# Mutating a nanobody against a Bifidobacterium GNAT acetyltransferase

The nanobody covers a surface of β-strands, flanked by helices and loops, on a GNAT family acetyltransferase from Bifidobacterium. Hydrophobic side chains sit there alongside acidic and basic ones. Every structure and effect on binding described here is computed from a predicted interface, not measured.

Target sequence: MDAITPQFALKLTDAHARDSDQVVLVALDDDHVIGFAELLRTPRPPIDRPEAAELASLYVLADRRRQGVGRMLVEAGKRAVGNDRLALWVAGFNDNAQGFYRHIGFHETGLTQTEDMGLELEMTNY

Starting nanobody: QVQLQESGGGLVQAGGSLRLSCAASGTLFEFYTMGWYRQAPGKQREWVAGINPDGTTNYADFVKGRFTISRDNAKNTVFLQMNSLKPEDTAVYYCNRKPANSGRALGPWGKGTQVTVSS

Backbone model:
Amino acid sequence: MDAITPQFALKLTDAHARDSDQVVLVALDDDHVIGFAELLRTPRPPIDRPEAAELASLYVLADRRRQGVGRMLVEAGKRAVGNDRLALWVAGFNDNAQGFYRHIGFHETGLTQTEDMGLELEMTNY
Amino acid sequence: QVQLQESGGGLVQAGGSLRLSCAASGTLFEFYTMGWYRQAPGKQREWVAGINPDGTTNYADFVKGRFTISRDNAKNTVFLQMNSLKPEDTAVYYCNRKPANSGRALGPWGKGTQVTVSS
């Protein structure tokens, strides 16, 4: 009888609607949600990258960060949308998120915008 | 898919108050960042307020101190308490999911709820 190892599971929600542009994944520790990702198969303007999907949201509980949850959500997201090429917006003031995205292979493209959260930077992983 | 239904709008005199509700269907409501938006005739839809999963809130400058966003995860509902209403607050109000780190609301949009503030 194997010992129970603490872990989290990834679960796809709403993914069964193949005509849906949206994919949502959650990370679960037992039955407790500790993070989620939302991806769009077709990026929203002003992202003008028909070859990519958009990582629209990535959220991990503050006390669960730096445990690989975000990386695993992004990797599972690529598989769920069937596209390894991702584009995203990240807040210009959010150095931690920018550092995380760079660590997993994203870089700034030079495109910026200003929205309800202020300056945002476009990043891609290709 | 998340489905959203707004209610609570109506006709009110300037200085009055209204409480809007947004009923959400689907799982994981408590883990979405939710937002309120509004659209006046002939204008673009604009963000009003947002509430994150951890309960932190943000507001557009034009509503500073007058509006309060809240959520009741047991009822899958987001609220917007609107106080000290002005005629320029007249608009159709919508709720939607707001991306946690950037961007515009994800859609699809509901029918919204009309708020009309008379002078």
């Amino acid at each position: 009888m194997d010992a129970i190892t603490p872990q989290f599971a990834l679960k796809l929600t709403d993914a069964h609607a193949r005509d849906s542009d949206q994919v949502v994944l959650v990370a679960l520790d037992d039955d407790h949600v500790i993070g989620f990702a939302e991806l769009l198969r077709t990026p929203r303007p002003p992202i003008d990258r028909p070859e990519a999907a958009e990582l629209a949201s990535l959220y991990v509980l503050a006390d669960r960060r730096r445990q690989g949850v975000g990386r695993m959500l992004v990797e599972a997201g690529k598989r769920a949308v069937g596209n390894d090429r991702l584009a995203l917006w990240v807040a210009g003031f959010n150095d931690n998120a920018q550092g995380f995205y760079r660590h997993i292979g994203f870089h700034e493209t030079g495109l910026t915008q200003t929205e309800d959260m202020g300056l945002e930077l476009e990043m891609t992983n290709y | 898919q998340v489905q959203l239904q707004e209610s609570g709008g109506g006709l009110v005199q300037a200085g009055g108050s209204l409480r809007l509700s947004c009923a959400a269907s689907g799982t994981l409501f408590e883990f979405y960042t939710m937002g309120w938006y509004r659209q006046a005739p002939g204008k673009q839809r604009e963000w009003v307020a947002g509430i994150n999963p951890d309960g932190t809130t943000n507001y557009a400058d034009f509503v500073k101190g007058r509006f309060t966003i809240s959520r009741d995860n047991a009822k899958n509902t987001v609220f917007l308490q609107m106080n000290s209403l002005k005629p320029e607050d007249t608009a159709v109000y919508y709720c939607n999911r707001k991306p946690a780190n950037s961007g515009r609301a994800l859609g699809p949009w509901g029918k919204g709820t009309q708020v009309t503030v008379s002078s």

Each step mutates the current lead, the best design so far. Mutated residues are always the binder's, and the residues they contact are the target's.

## Step 1: L28->N + Y32->V + S102->R + L106->N

In CDR1, L28 rests against target T13 and Y32 grazes F36; in CDR3, S102 brushes W89 and L106 brushes E38. The variant scores below the start and has no reliable pose, leaving the cause open.

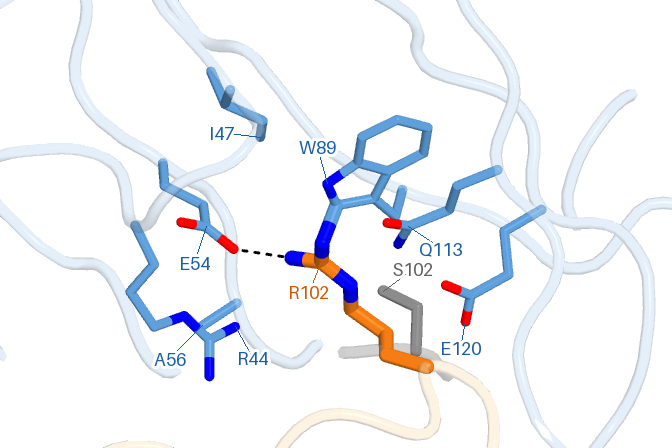
S102->R near target W89 and E120, with the old side chain gray, the new one orange and target residues blue. Here and below, any dashes link polar atoms that lie close in one sampled model; the text follows the consensus of the predictions, so the two can differ.

## Step 2: L28->I + F31->S + P53->I + G103->A

L28, F31 and CDR2's P53 lie against target T13, V33 and Y59 respectively, while the G103 backbone hydrogen-bonds to E120. This is a poorer predicted binder. Its placement is uncertain, though losing an aromatic ring may contribute.

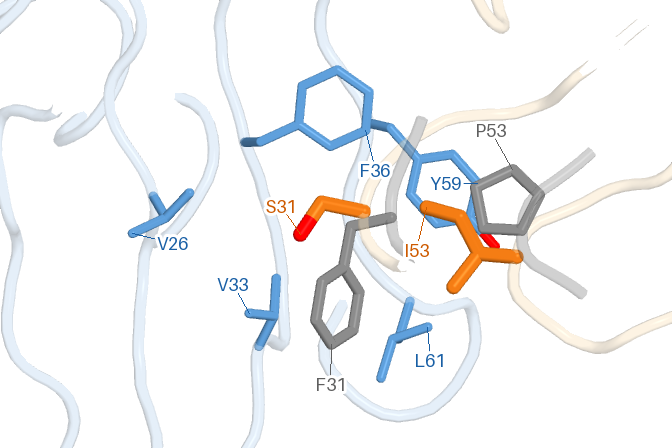
P53->I and F31->S near target V33, F36 and Y59.

## Step 3: Y32->D + D54->N + R97->S + P99->L

R97 in CDR3 forms a salt bridge with target E38; Y32 skims E38, D54 skims Y59, and P99 skims A56. The set is predicted to be harmful, and no dependable pose emerges. Added negative charge near E38 may be unfavorable.

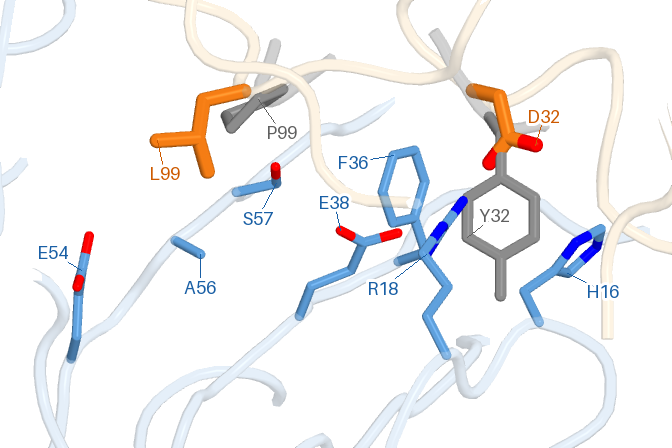
Y32->D and P99->L near target F36, E38 and A56.

## Step 4: Y32->K + S102->A + L106->I

These residues make only glancing contacts, including target F36, W89 and E38 respectively. The mutations are predicted to be harmless but bring no gain, so the start remains the current lead. A102 settles against W89 and E120, and binder L28 trades T13 for V33.

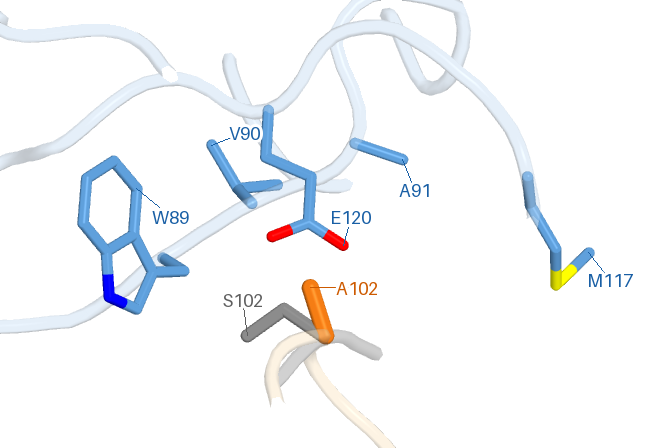
S102->A near target W89 and E120.

## Step 5: R97->Y + L106->Y

R97 pairs with target E38, which L106 hardly reaches. The double mutant scores far above the start and becomes the current lead.

The pose shifts. Y97 merely brushes H16, but Y106 lies against R18 and E38 and hydrogen-bonds to the latter, while binder L28 and F31 gain packing with F36. The broader packing plausibly outweighs the lost salt bridge, although neither mutation is tested alone.

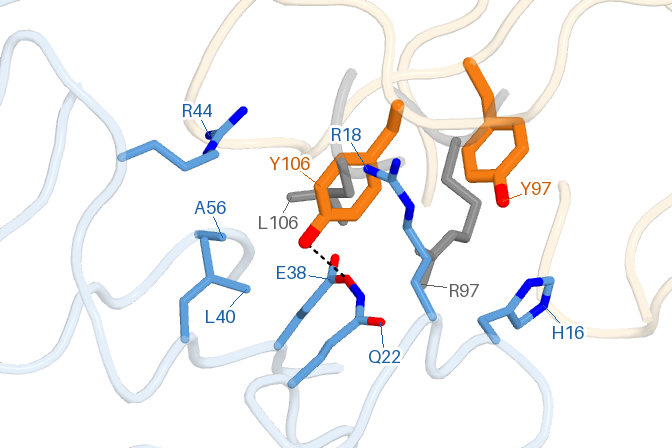
L106->Y and R97->Y near target H16, R18 and E38.

## Step 6: Y32->M + G50->D + I51->V

Y32 now presses against target H16 and F36, while G50 and I51 in CDR2 graze M117. The result is a far poorer predicted binder with no settled pose. Lost ring packing or a carboxylate beside methionine could be responsible.

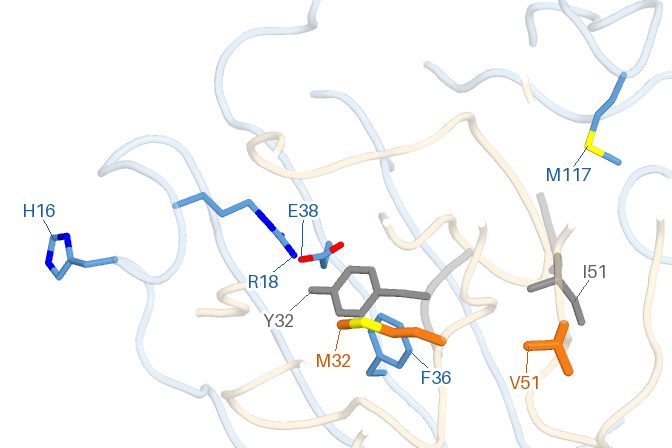
Y32->M and I51->V near target H16, F36 and M117.

## Step 7: F31->V + P99->R + N101->L + Y106->M

F31 covers the target's hydrophobic patch around F36, P99 meets A56, and Y106 bonds to E38. N101 hydrogen-bonds to target Y101 and the backbones of A56, L58 and W89. The variant falls far below the current lead and cannot be placed reliably. Leucine's inability to make side-chain hydrogen bonds is one possible cause.

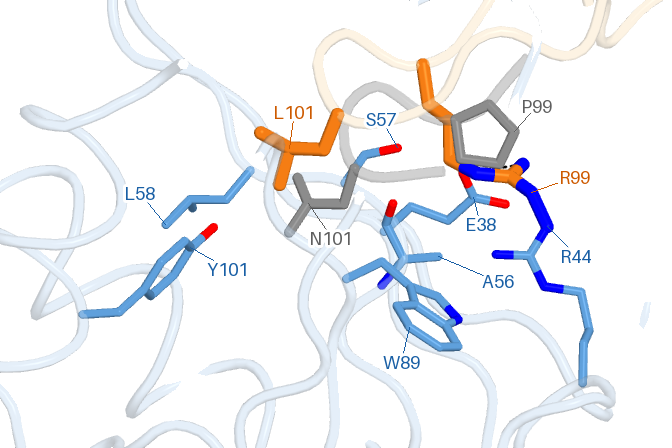
N101->L and P99->R near target A56, L58, W89 and Y101.

## Step 8: T33->I + D54->G + A100->Y

T33 contacts target M117, D54 grazes Y59, and the A100 backbone hydrogen-bonds to S57. Together the mutations are predicted to be very helpful, and all are carried forward.

Y100 keeps the backbone bond and adds packing with Y59, whereas I33 and G54 make little contact. The aromatic contact may help, as may glycine's flexibility; their shares cannot be separated.

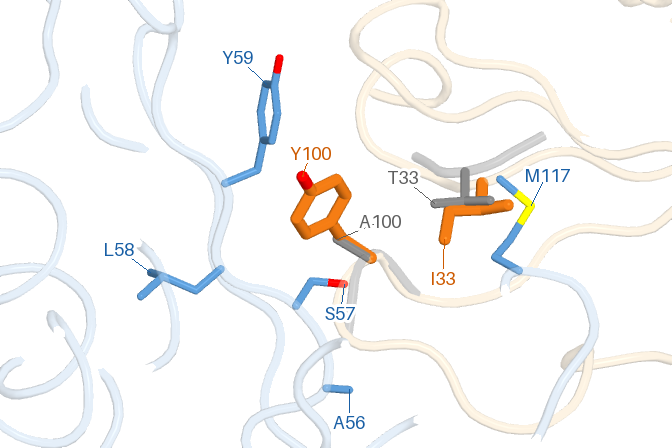
A100->Y and T33->I near target S57, Y59 and M117.

## Step 9: K98->R + P99->A + Y100->A + Y106->F

K98 forms a salt bridge with target D116, P99 meets A56, Y100 covers S57 and Y59, and Y106 bonds to E38. This variant scores far below the current lead. Without a trustworthy pose, lost CDR3 packing is only a guess.

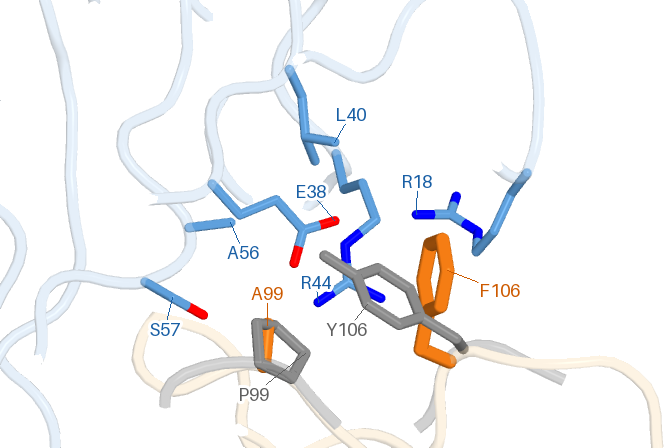
Y106->F and P99->A, overlaid on the earlier design's pose, near target E38 and A56.

## Step 10: N58->V + P99->W + Y100->A

N58 in CDR2 touches target M117 and bonds to the D116 backbone; P99 and Y100 lie along A56, S57 and Y59. The combination is predicted to be very harmful, and its pose is unresolved. Valine cannot replace asparagine's hydrogen bond, which may matter.

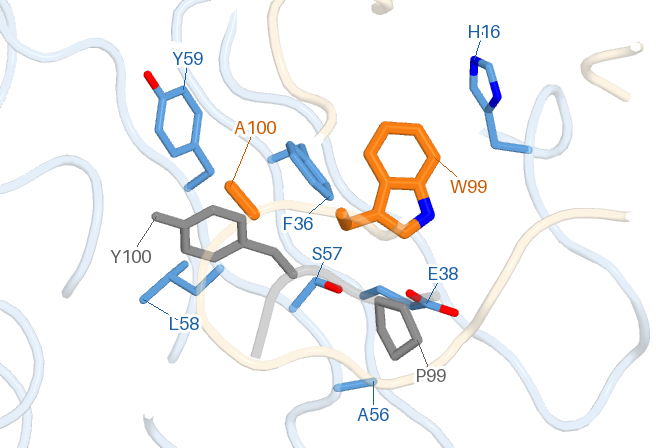
P99->W and Y100->A near target A56, S57 and Y59.

## Step 11: N52->L + Y97->R + P99->W + Y100->A

N52 has no steady partner, Y97 grazes target R18, P99 meets A56, and Y100 covers S57 and Y59. This is a better predicted binder and becomes the current lead.

R97 restores the E38 salt bridge, W99 spreads across R18, E38, R44 and A56, A100 keeps the S57 bond, and L52 brushes M117. A broad indole plausibly suits those long charged side chains. Step 10 shares P99->W + Y100->A, so the difference lies in keeping N58, adding L52 or R97, or some combination.

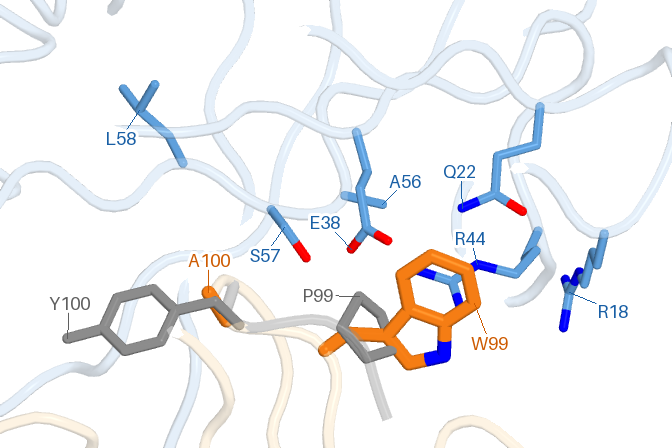
P99->W and Y100->A near target R18, E38, R44 and S57.

## Step 12: K98->Y + S102->K

K98 pairs with target D116, and S102 sits against W89 while bonding to E120. The pair is predicted to be very harmful. K102 gains salt bridges to E115 and E120, but the D116 bridge disappears and binder N101 exchanges its L58 and W89 bonds for one to L55. The new charge pairs apparently cannot compensate.

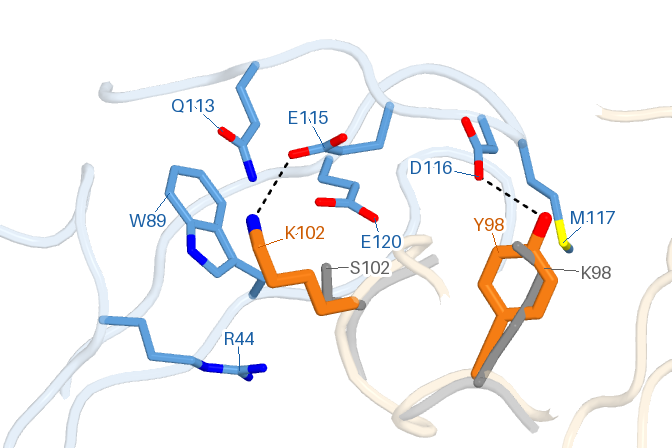
S102->K and K98->Y near target E115, D116 and E120.

## Step 13: P53->N + R97->K + S102->Y + R104->K

P53 contacts target Y59, R97 pairs with E38, S102 bonds to E120, and R104 bonds to the P45 backbone near R44. The variant scores far below the current lead. N53 keeps Y59 and K104 meets E115, but Y102 loses the hydrogen bond and K97 leaves E38 for the like-charged R18. Poorer polar pairing is a likely cause.

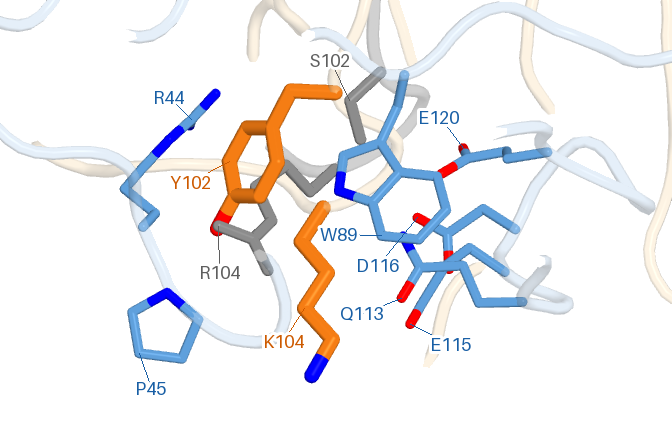
S102->Y and R104->K near target R44, E115 and E120.

## Step 14: L52->F + T56->S + W99->A + Y106->F

L52 grazes target M117, T56 lacks a steady contact, W99 spans the patch around E38, and Y106 bonds to R18 and Q22. A far poorer predicted binder results. F52 reaches F93 and M117, and F106 covers the patch, while A99 retains only A56. That packing seemingly cannot replace the indole and the lost hydrogen bonds.

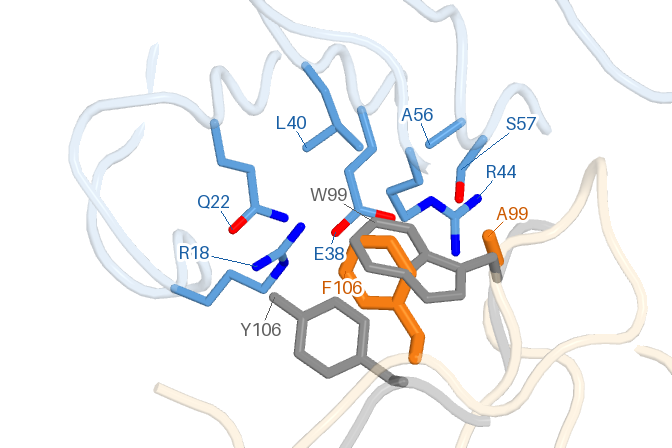
Y106->F and W99->A near target R18, Q22 and E38.

## Step 15: F31->L + W99->M + G103->Y

F31 covers the hydrophobic patch, W99 the charged one, and the G103 backbone bonds to target E120. These mutations are predicted to be very harmful. Y103 keeps that bond and adds M117, but L31 loses I34, Y59 and L61, and M99 loses R18 and E38. Both patches probably favor large rings.

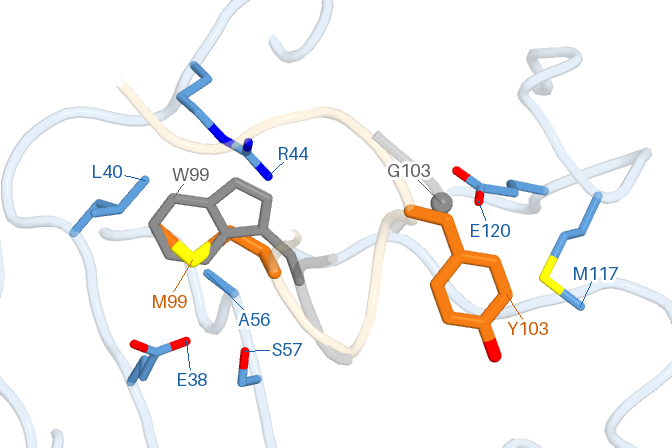
W99->M and G103->Y near target R44, M117 and E120.

## Step 16: F31->S + A100->I + R104->I

F31 lies on the hydrophobic patch, while A100 and R104 bond to target S57 and P45 respectively. The design scores far below the current lead. I100 adds F36 and I104 meets E115, but S31 retains only F36 and Y59. Reduced hydrophobic coverage may contribute.

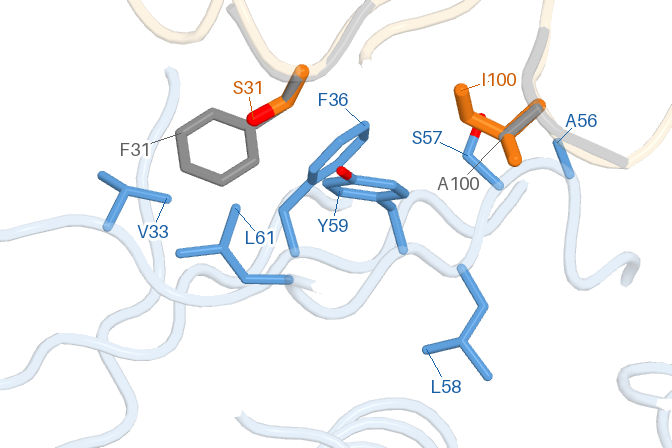
F31->S and A100->I near target V33, F36 and S57.

## Step 17: L28->I + W99->S

L28 nestles among target H16, V26 and V33, and W99 spans the charged patch. This is a much poorer predicted binder. I28 contacts V26 and F36, while S99 hydrogen-bonds to R44 and the A56 backbone. Those bonds appear insufficient to offset the lost packing.

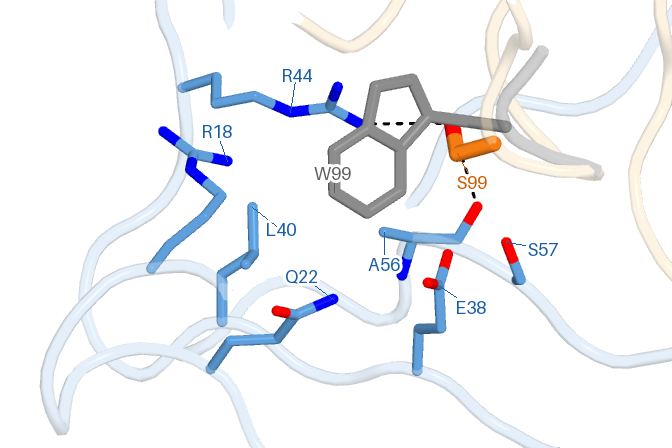
W99->S near target R18, E38, R44 and A56.

## What the predictions favor

The best design comes from step 11 and scores far above the start, with a confidently modelled interface. Its net mutations are T33->I + N52->L + D54->G + P99->W + L106->Y.

Final nanobody: QVQLQESGGGLVQAGGSLRLSCAASGTLFEFYIMGWYRQAPGKQREWVAGILPGGTTNYADFVKGRFTISRDNAKNTVFLQMNSLKPEDTAVYYCNRKWANSGRAYGPWGKGTQVTVSS

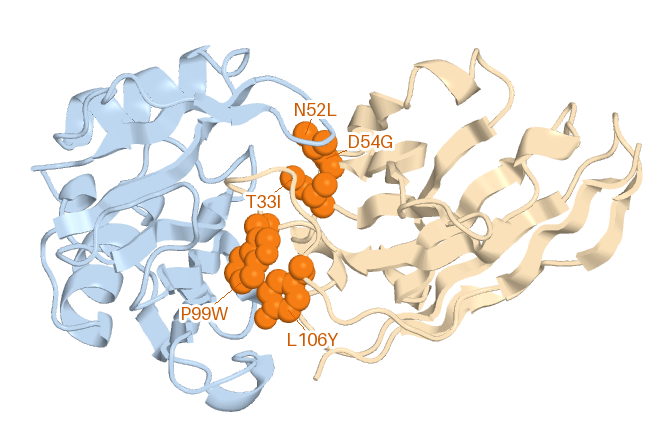
The final complex, target pale blue and binder pale orange, with side chains that differ from the start as orange spheres.

The predictions favor hydrophobic binder residues L28 and F31 over the target's V33 region, with Y32 against F36. In CDR3 they favor large aromatics, W99 and Y106, around target R18, and positive charges at R97 and K98 facing E38 and D116. Binder W47 and N58 support the contact with target M117.

The CDR3 tip supplies hydrogen bonds. Binder position 100 reaches target S57 through its backbone, whether alanine or tyrosine, and S102 and G103 engage E120. The small polar N101 bonds to target backbone and Y101; its L58 and W89 bonds vanish in several poorer variants, although step 8 improves without the latter.

In the final design's setting, the predictions argue against shrinking F31 or W99, replacing N101, crowding position 102 or giving up the salt bridges. Because every step combines mutations, these preferences remain inferences.